# Reading a minibinder's interface with dihydrofolate reductase

An aspartate lies among the aromatic and aliphatic side chains of this site, a negative charge in largely oily surroundings. It belongs to our target, dihydrofolate reductase from Paucilactobacillus, and our binder is a miniprotein of 88 residues. All the structures and binding outcomes here are computed, and none is measured.

Target sequence: MIGFIWAEDLDGNIGSNGQLPWHLPADMARFKKLTTGHTIVMGKATYESMKRPLPKRRNIVLSSSLEERDGIEIVRNISELSKLLAGIDDDIYIIGGAGVFNSTVSMADHLFRTVIESRYNGDTKIPPIDYSNWRLIEQFDHAADEKNESGYRFETWQKLNVE

Starting binder: PSALERALEVLAREAEKKGLRVRAFRDRGGRLYVYIRDLEDGETLPPSYPPAMGDEEIARAVRALADVVENSDREEAIEYLQLRKARQ

Here is the predicted structure of the unmutated complex.
Amino acid sequence: MIGFIWAEDLDGNIGSNGQLPWHLPADMARFKKLTTGHTIVMGKATYESMKRPLPKRRNIVLSSSLEERDGIEIVRNISELSKLLAGIDDDIYIIGGAGVFNSTVSMADHLFRTVIESRYNGDTKIPPIDYSNWRLIEQFDHAADEKNESGYRFETWQKLNVE
Amino acid sequence: PSALERALEVLAREAEKKGLRVRAFRDRGGRLYVYIRDLEDGETLPPSYPPAMGDEEIARAVRALADVVENSDREEAIEYLQLRKARQ
């Protein structure tokens, strides 16, 4: 399984000035639960913003320029990424950023989308996805609460078979 | 002290119990930077808040972060700070 995992507001914003504009611990907990023990794929900018690999996950970074470092595997282009992922018999989560999502949309067979039920001032949007090619297979809605500043929903989409 | 100053003080106190040091300052554009340094390895962890947030909104966000840090062990707190950046 190769899945996209991200969160967006009602306008499709995924970030503002290199960080999340919202505070939603429940989304962070879902991300950790889904990805721990599995493989994650990210761009150079996402890796550099974290400063370290995420623990308990296989960290793959798509970058033509990032130097080799302990705790990550670097692929230099989409062809190398595709070949590497084809050899992985496990769940793979593409975690962003926007450029990596845009370059890898044809690889994904699942979408794990969190929708924040508010509108924020963002400067980075999720690439357009034609949801007519996907089936919503799971959705859970949650109201805002003391720890989560906005209402939100967790969606799982599965790519439709080519028929 | 303002709501923001109180929230930052709580965050700094709770982070210090986990071996994390908090620094905060604003740039010329009014953007608040909240830096959290891991004292065990000297790395700076990645938090900041955009200048478009008002002080009361930032105070709520900082207080929410302080609550997560308070209720987490050191490794959980560090991972949460990383995940806030990875989710973009």
């Amino acid at each position: 399984m190769i899945g996209f995992i991200w969160a967006e507001d009602l306008d499709g914003n995924i970030g503002s000035n290199g960080q999340l504009p919202w505070h939603l611990p429940a989304d962070m907990a879902r991300f950790k639960k889904l990805t721990t023990g599995h493989t994650i794929v990210m761009g150079k900018a996402t890796y550099e913003s974290m400063k370290r690999p995420l623990p308990k996950r296989r960290n793959i970074v798509l970058s033509s320029s990032l130097e080799e470092r302990d705790g990550i595997e670097i692929v230099r282009n989409i062809s190398e990424l595709s070949k590497l992922l084809a050899g992985i018999d496990d769940d793979i989560y593409i975690i962003g950023g926007a450029g990596v999502f845009n370059s890898t949309v044809s690889m994904a067979d699942h979408l794990f989308r969190t929708v924040i039920e508010s509108r924020y001032n963002g400067d980075t949007k999720i690439p357009p996805i034609d949801y007519s090619n996907w089936r919503l297979i799971e959705q859970f809605d949650h109201a805002a609460d003391e720890k989560n500043e906005s209402g939100y929903r967790f969606e799982t989409w599965q790519k439709l078979n080519v028929e | 002290p303002s709501a923001l100053e109180r929230a930052l003080e709580v965050l700094a106190r709770e982070a210090e119990k986990k071996g994390l040091r908090v620094r905060a300052f604003r740039d010329r554009g009014g953007r608040l930077y909240v830096y959290i340094r891991d004292l065990e390895d000297g790395e700076t962890l990645p938090p900041s808040y955009p200048p478009a947030m008002g002080d009361e909104e930032i105070a709520r966000a900082v207080r929410a972060l302080a609550d997560v840090v308070e209720n987490s062990d050191r490794e959980e707190a560090i991972e949460y700070l990383q995940l806030r950046k990875a989710r973009q």

The binder's third helix makes most of the starting contacts. Its Arg87 pairs with that aspartate, the target's Asp27, and its Glu79 pairs with the target's Lys32 and Arg57. Each step edits the running best, which at first is the starting binder.

## 1. Positions 45 and 87

What happens with lysine in place of both Leu45, on the binder's third strand, and Arg87?

Result: The variant ranks worse, and we keep the start. Leu45 only grazes the target's Arg52, whereas Arg87 reaches Asp27 amid the target's Trp6, Leu20, Met28 and Phe31. Lysine may miss arginine's broad, flat tip, but the model cannot place this variant reliably, and neither edit is isolated.

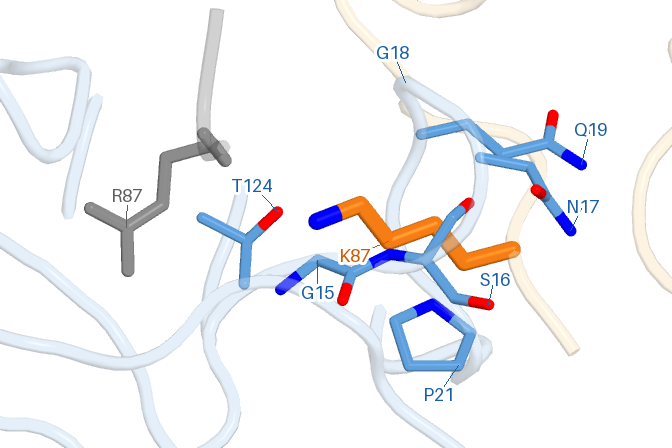
Lysine (orange) in place of Arg87 (gray), overlaid on the earlier pose, with the target's Gly15 to Gln19 in blue. These views use one predicted model apiece and draw its polar contacts as dashes; the text counts only contacts that most of the models share.

## 2. Positions 43 and 47

How about phenylalanine in place of Glu43 and valine in place of Pro47, both on the third strand?

Result: This ranks better and becomes the running best. Glu43 hardly meets the target's Arg52, while Phe43 rests against it and neighboring Lys51. The long carbon stems of those basic residues plausibly suit a ring. Val47, like the proline, makes no lasting target contact, though it could help the strand form.

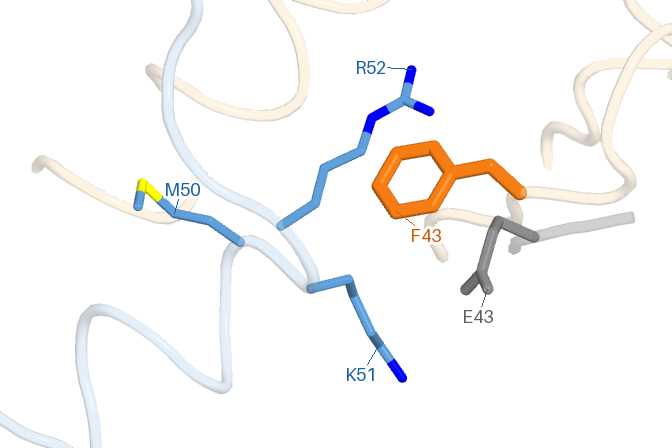
Phenylalanine in place of Glu43, with the target's Met50, Lys51 and Arg52.

## 3. Positions 83 and 88

What of isoleucine in place of Leu83, in the third helix, and methionine in place of Gln88, at the binder's tip?

Result: The pair is predicted to bind far better, and both edits carry forward. Ile83 keeps leucine's contacts with the target's Phe31 and Leu54 and adds Met28, suggesting a closer fit to this hydrophobic wall. Met88 gives up a hydrogen bond to the target's Gly18 but extends its packing from Gly18 and Gln19 to Leu20.

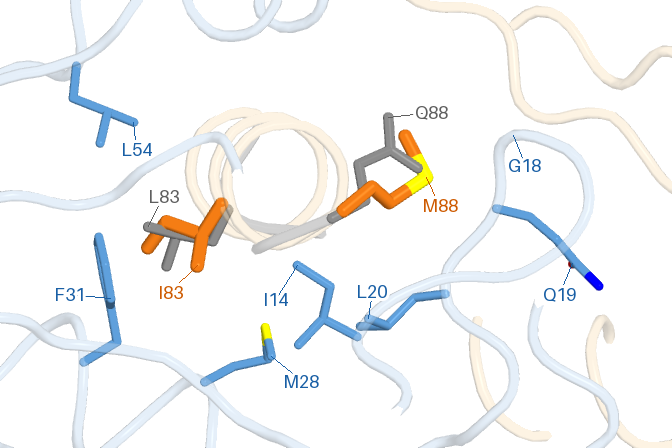
Isoleucine in place of Leu83 and methionine in place of Gln88, with the target's Leu20, Met28, Phe31 and Leu54.

## 4. Positions 82 and 88

What follows from leucine in place of Gln82, in the third helix, and glutamine in place of Met88?

Result: The design ranks far worse and is set aside. Gln82 hydrogen-bonds to the target's backbone at Met50, Arg52 and Pro53. Leucine lies along the same stretch, but its side chain cannot form those bonds. Gln88 keeps methionine's packing partners and regains its bond to the target's Gly18, so suspicion falls on position 82.

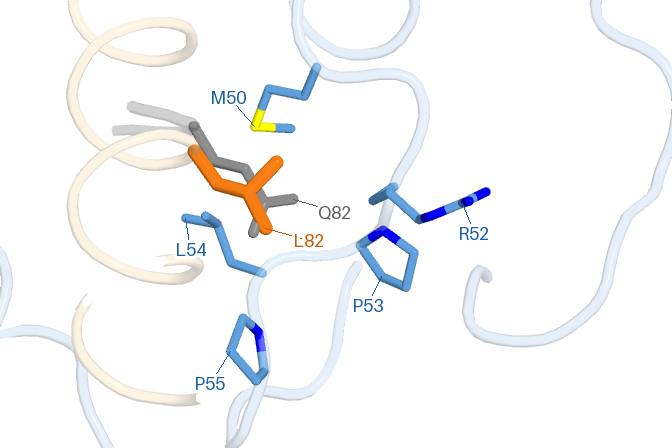
Leucine in place of Gln82, with the target's Met50, Arg52 and Pro53.

## 5. Positions 41 and 85

Does anything change with tyrosine in place of Asp41, in a loop, and leucine in place of Lys85, in the third helix?

Result: The ranking is about level, so the running best stands. Tyr41 forfeits a salt bridge to the target's Arg52. Leu85 still touches the target's Ser49 but loses a backbone hydrogen bond there and contact with Met50. A new bridge from the binder's Glu75 to Arg52 may compensate.

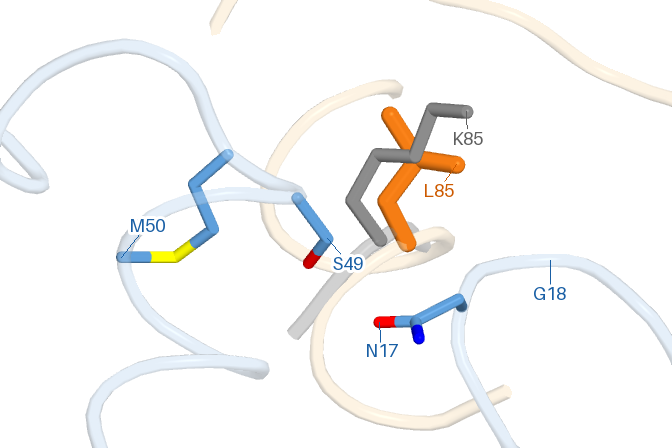
Leucine in place of Lys85, with the target's Ser49 and Met50.

## 6. Positions 43 and 86

Where would you rank tyrosine in place of Phe43 with glutamate in place of Ala86, in the third helix?

Result: It ranks far worse, and neither edit stays. Phe43 lies on the target's Lys51 and Arg52, and Ala86 on its Met50. Pushing a charge against methionine could be costly, but the variant has no dependable modelled placement to check that against.

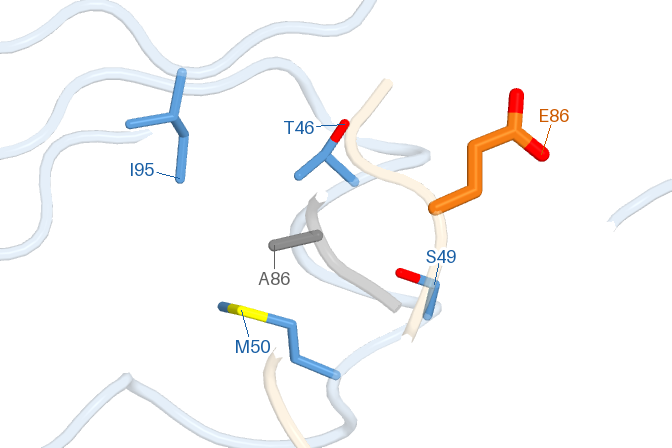
Glutamate in place of Ala86, overlaid on the earlier pose, with the target's Thr46, Met50 and Ile95.

## 7. Position 88

What does glutamine in place of Met88 do alone?

Result: Predicted binding is essentially unchanged, and Met88 remains. Packing on the target's Gly18, Gln19 and Leu20 gives way to a main-chain hydrogen bond with its Ser16. Since either residue serves here, Ile83 probably explains the gain in step 3, and Leu82 the loss in step 4.

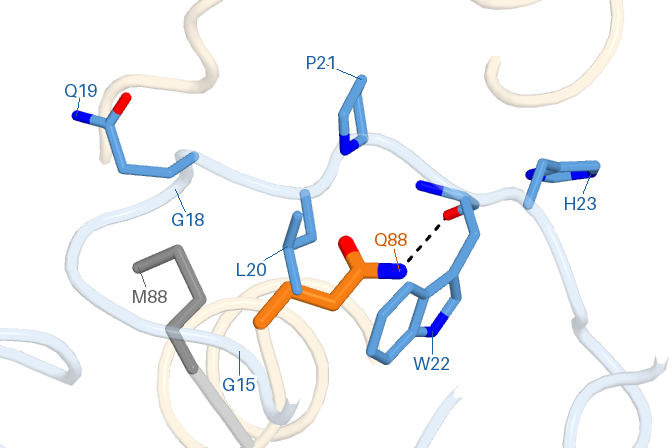
Glutamine in place of Met88, with the target's Gly18, Gln19 and Leu20.

## 8. Position 86

And tryptophan in place of Ala86?

Result: By the model, this variant is far less likely to bind, so alanine stays. Its methyl group sits against the target's Met50, whereas the tryptophan variant finds no convincing placement. The likely problem is room, since even a hydrophobic side chain has to fit.

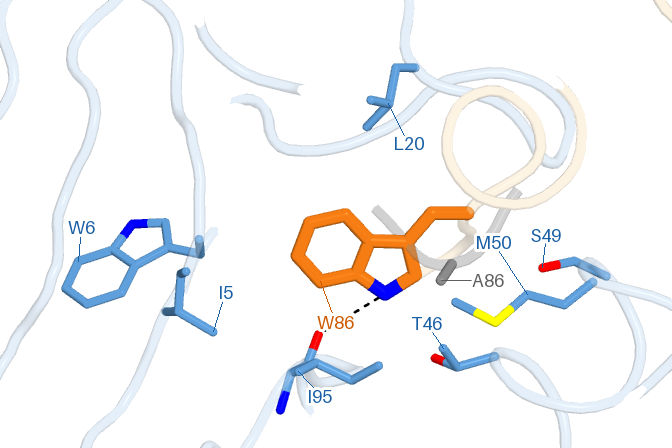
Tryptophan in place of Ala86, with the target's Leu20, Met50 and Ile95.

## 9. Positions 82 and 85

How do methionine in place of Gln82 and isoleucine in place of Lys85 fare?

Result: Together they are expected to hurt, and both are dropped. Met82 touches the target's Met50, Arg52, Leu54 and Pro55 but lacks glutamine's hydrogen bonds. Ile85 still meets the target's Ser49 and Met50, without the backbone bond to Ser49. Extra packing again seems a poor trade for hydrogen bonding.

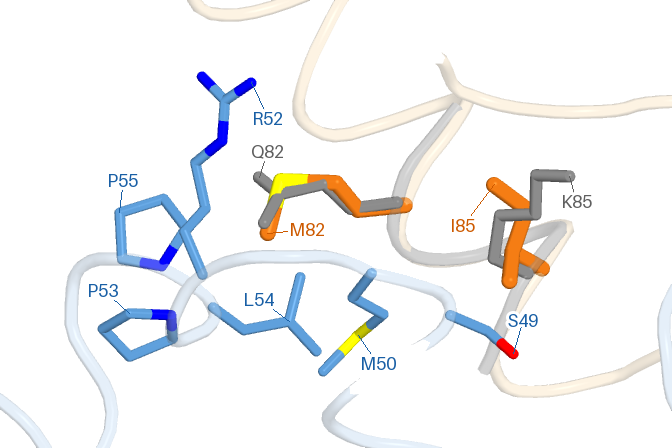
Methionine in place of Gln82 and isoleucine in place of Lys85, with the target's Ser49, Met50 and Arg52 to Pro55.

## 10. Positions 76 and 78

Earlier in the third helix, what comes of glutamine in place of Glu76 and tyrosine in place of Ile78?

Result: The variant is predicted to bind far more weakly, and we discard it. Position 76 skims the target's Lys32 either way, while Tyr78 leans on its Arg52, which isoleucine only brushed. The binder's Arg74 also comes near Arg52 and may repel it, but the contacts do not clearly explain so large a drop.

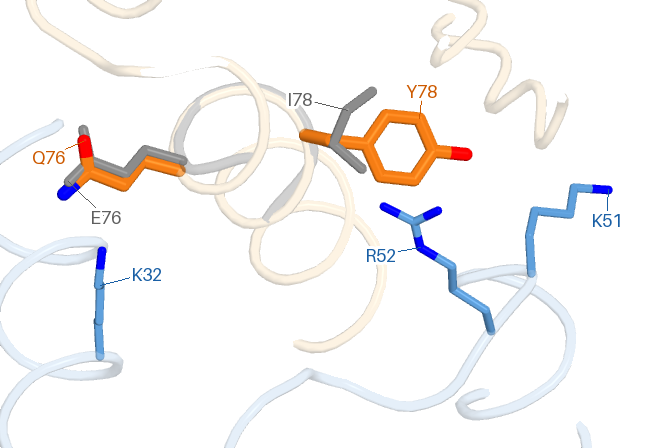
Glutamine in place of Glu76 and tyrosine in place of Ile78, with the target's Lys32, Lys51 and Arg52.

## 11. Position 80

What would you expect from leucine in place of Tyr80, in the same helix?

Result: Leucine is predicted to bind more tightly and joins the running best. Tyrosine rests on the target's Met28, yet leucine scarcely reaches Met28 or Lys32, so local contacts do not explain the gain. The binder may settle differently, as its Tyr49 now meets the target's Gln19, and its Met53 the target's Asn17 and Gln19.

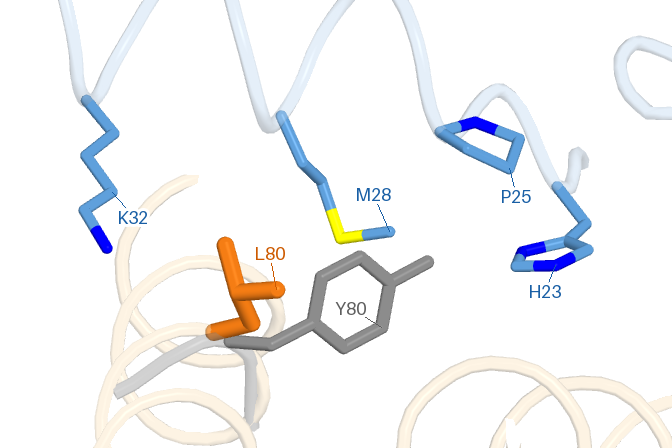
Leucine in place of Tyr80, with the target's His23, Met28 and Lys32.

## 12. Positions 80 and 85

What if we put tyrosine in place of both Leu80 and Lys85?

Result: This ranks far worse, and the running best holds. Tyr80 engages the target's His23 and Met28, while position 85 leaves the target's Ser49 for Gln19. The binder shifts, losing the Tyr49 and Met53 contacts just gained. Undoing step 11 probably accounts for part of the cost, and bulk at 85 may add to it.

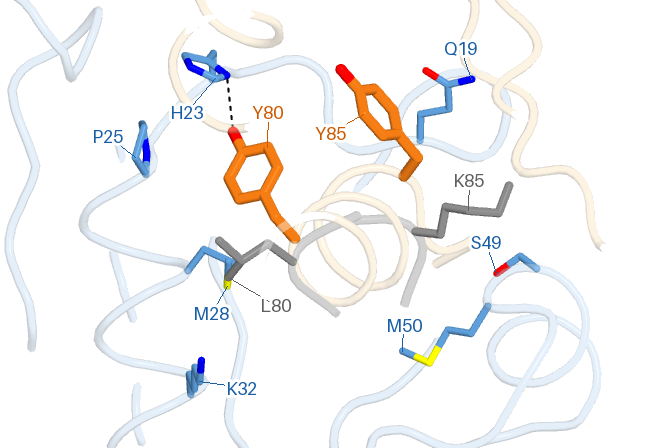
Tyrosine in place of Leu80 and Lys85, with the target's Gln19, His23, Met28 and Ser49.

## 13. Positions 68 and 88

How does serine in place of Val68, in the second helix, combine with glutamine in place of Met88?

Result: The combination is expected to hurt greatly and is not kept. Ser68 hydrogen-bonds to the target's His23, which valine only grazed. Gln88 trades much of methionine's packing for bonds to the target's backbone at Ser16, Leu20 and Trp22. Step 7 makes serine the likelier cause, perhaps through poorer packing within the binder, although that comparison predates Leu80.

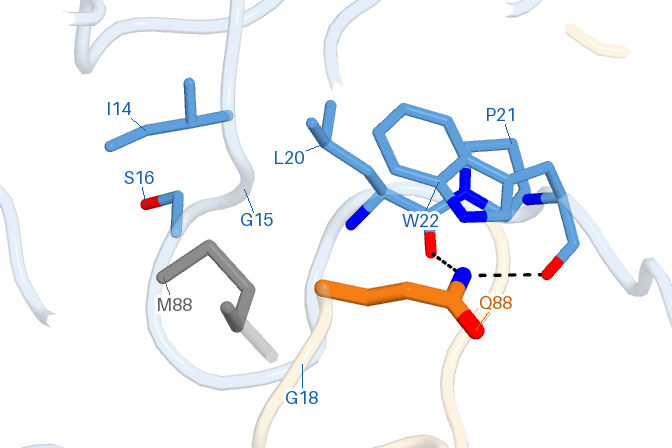
Glutamine in place of Met88, with the target's Ser16, Gly18, Leu20 and Trp22.

## 14. Positions 43 and 79

What about glutamate in place of Phe43 and aspartate in place of Glu79?

Result: Predicted binding is far worse, so neither carries forward. Glu43 largely loses the ring's contact with the target's Lys51 and Arg52. Asp79 preserves the salt bridges to the target's Lys32 and Arg57, though its shorter reach might strain the fit. We cannot separate the two effects.

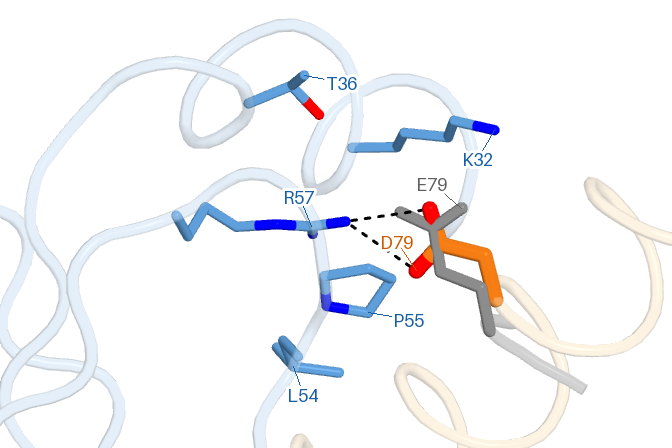
Aspartate in place of Glu79, with the target's Lys32, Pro55 and Arg57.

## 15. Positions 44 and 67

Where do glutamine in place of Thr44, on the third strand, and isoleucine in place of Asp67, in the second helix, take us?

Result: The variant ranks worse and is left behind. Either residue at 44 makes only glancing contact with the target's Lys51. Asp67 hydrogen-bonds to the target's His23, whereas isoleucine lies against its Lys147. Losing that polar link is a plausible cause.

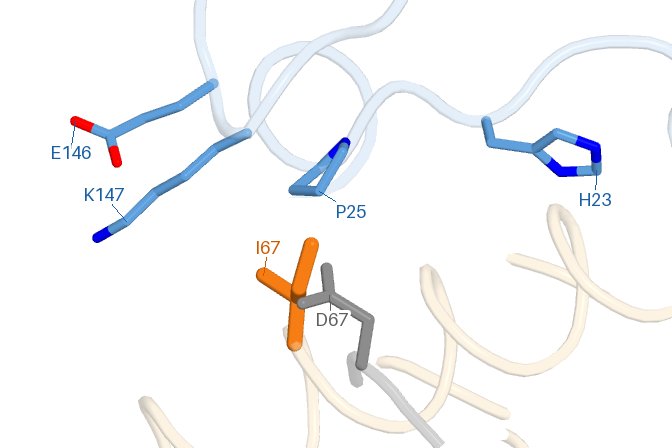
Isoleucine in place of Asp67, with the target's His23 and Lys147.

## 16. Positions 43 and 82

What is your guess for glutamate in place of Phe43 with leucine in place of Gln82?

Result: The model finds it less likely to bind, and the running best is unchanged. Glu43 again gives up packing on the target's Lys51 and Arg52. Leu82 touches the target's Met50, Arg52 and Leu54 without bonding to their backbone. The direction agrees with steps 4 and 14, but the contacts do not say why this drop is smaller.

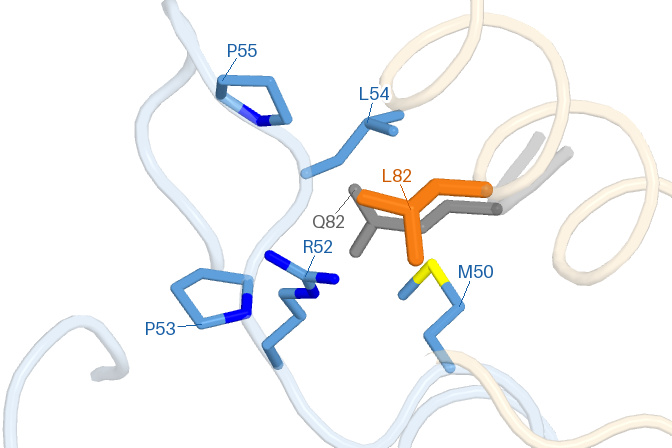
Leucine in place of Gln82, with the target's Met50, Arg52 and Leu54.

## 17. Positions 45 and 76

How does the binder fare with aspartate in place of both Leu45 and Glu76?

Result: It ranks far worse, and we keep neither edit. Leu45 covers the target's Met50 and Lys51, while Asp45 retains only Lys51, which the binder's Phe43 and Pro46 now lose. Asp76 keeps glutamate's salt bridge to the target's Lys32, so a disrupted hydrophobic patch seems the likelier cause.

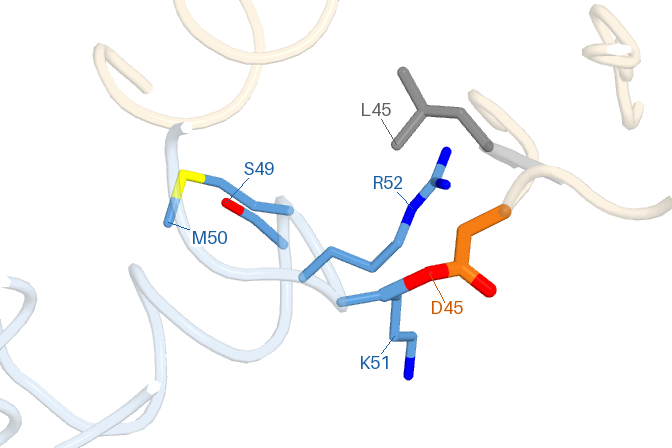
Aspartate in place of Leu45, with the target's Met50 and Lys51.

## What this target wants

The best design overall comes from step 11 and ranks far better than the start. It carries Phe43, Val47, Leu80, Ile83 and Met88, and its interface is predicted with confidence.

Final binder: PSALERALEVLAREAEKKGLRVRAFRDRGGRLYVYIRDLEDGFTLPVSYPPAMGDEEIARAVRALADVVENSDREEAIELLQIRKARM

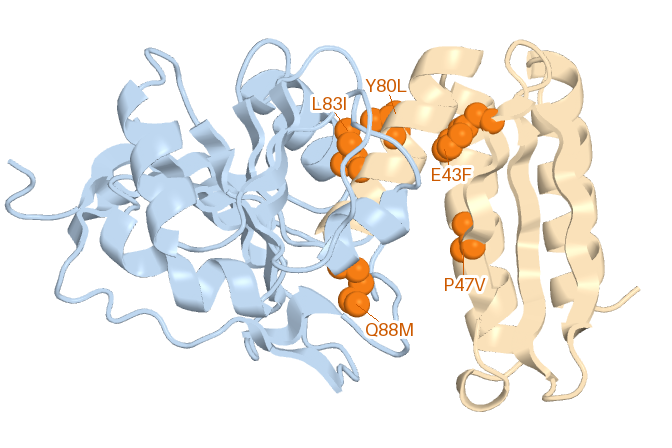
The final complex, with the target pale blue, the binder pale orange and side chains that differ from the start as orange spheres.

The predictions favor an interface carried by the binder's third helix. They prefer glutamine at 82 to hydrogen-bond with the target's backbone at Met50 and Arg52, isoleucine at 83 against its Phe31 and Leu54, and a small alanine at 86 beside its Met50. The best design also retains Arg87 for the target's Asp27, Glu79 for its Lys32 and Arg57, and, from the second helix, Asp67 for its His23, although none of these is tested alone. Leucine outranks tyrosine at 80, while 88 appears to accept methionine or glutamine.

On the third strand, the predictions favor hydrophobic side chains at 43 and 45, lying across the target's Met50, Lys51 and Arg52. They argue directly against tryptophan's bulk at 86. On the evidence of paired edits, they also disfavor nonpolar residues at 82, serine at 68, tyrosine at 78 or 85, glutamate at 86, and acids at 43 or 45, however inviting the target's nearby positive charges look.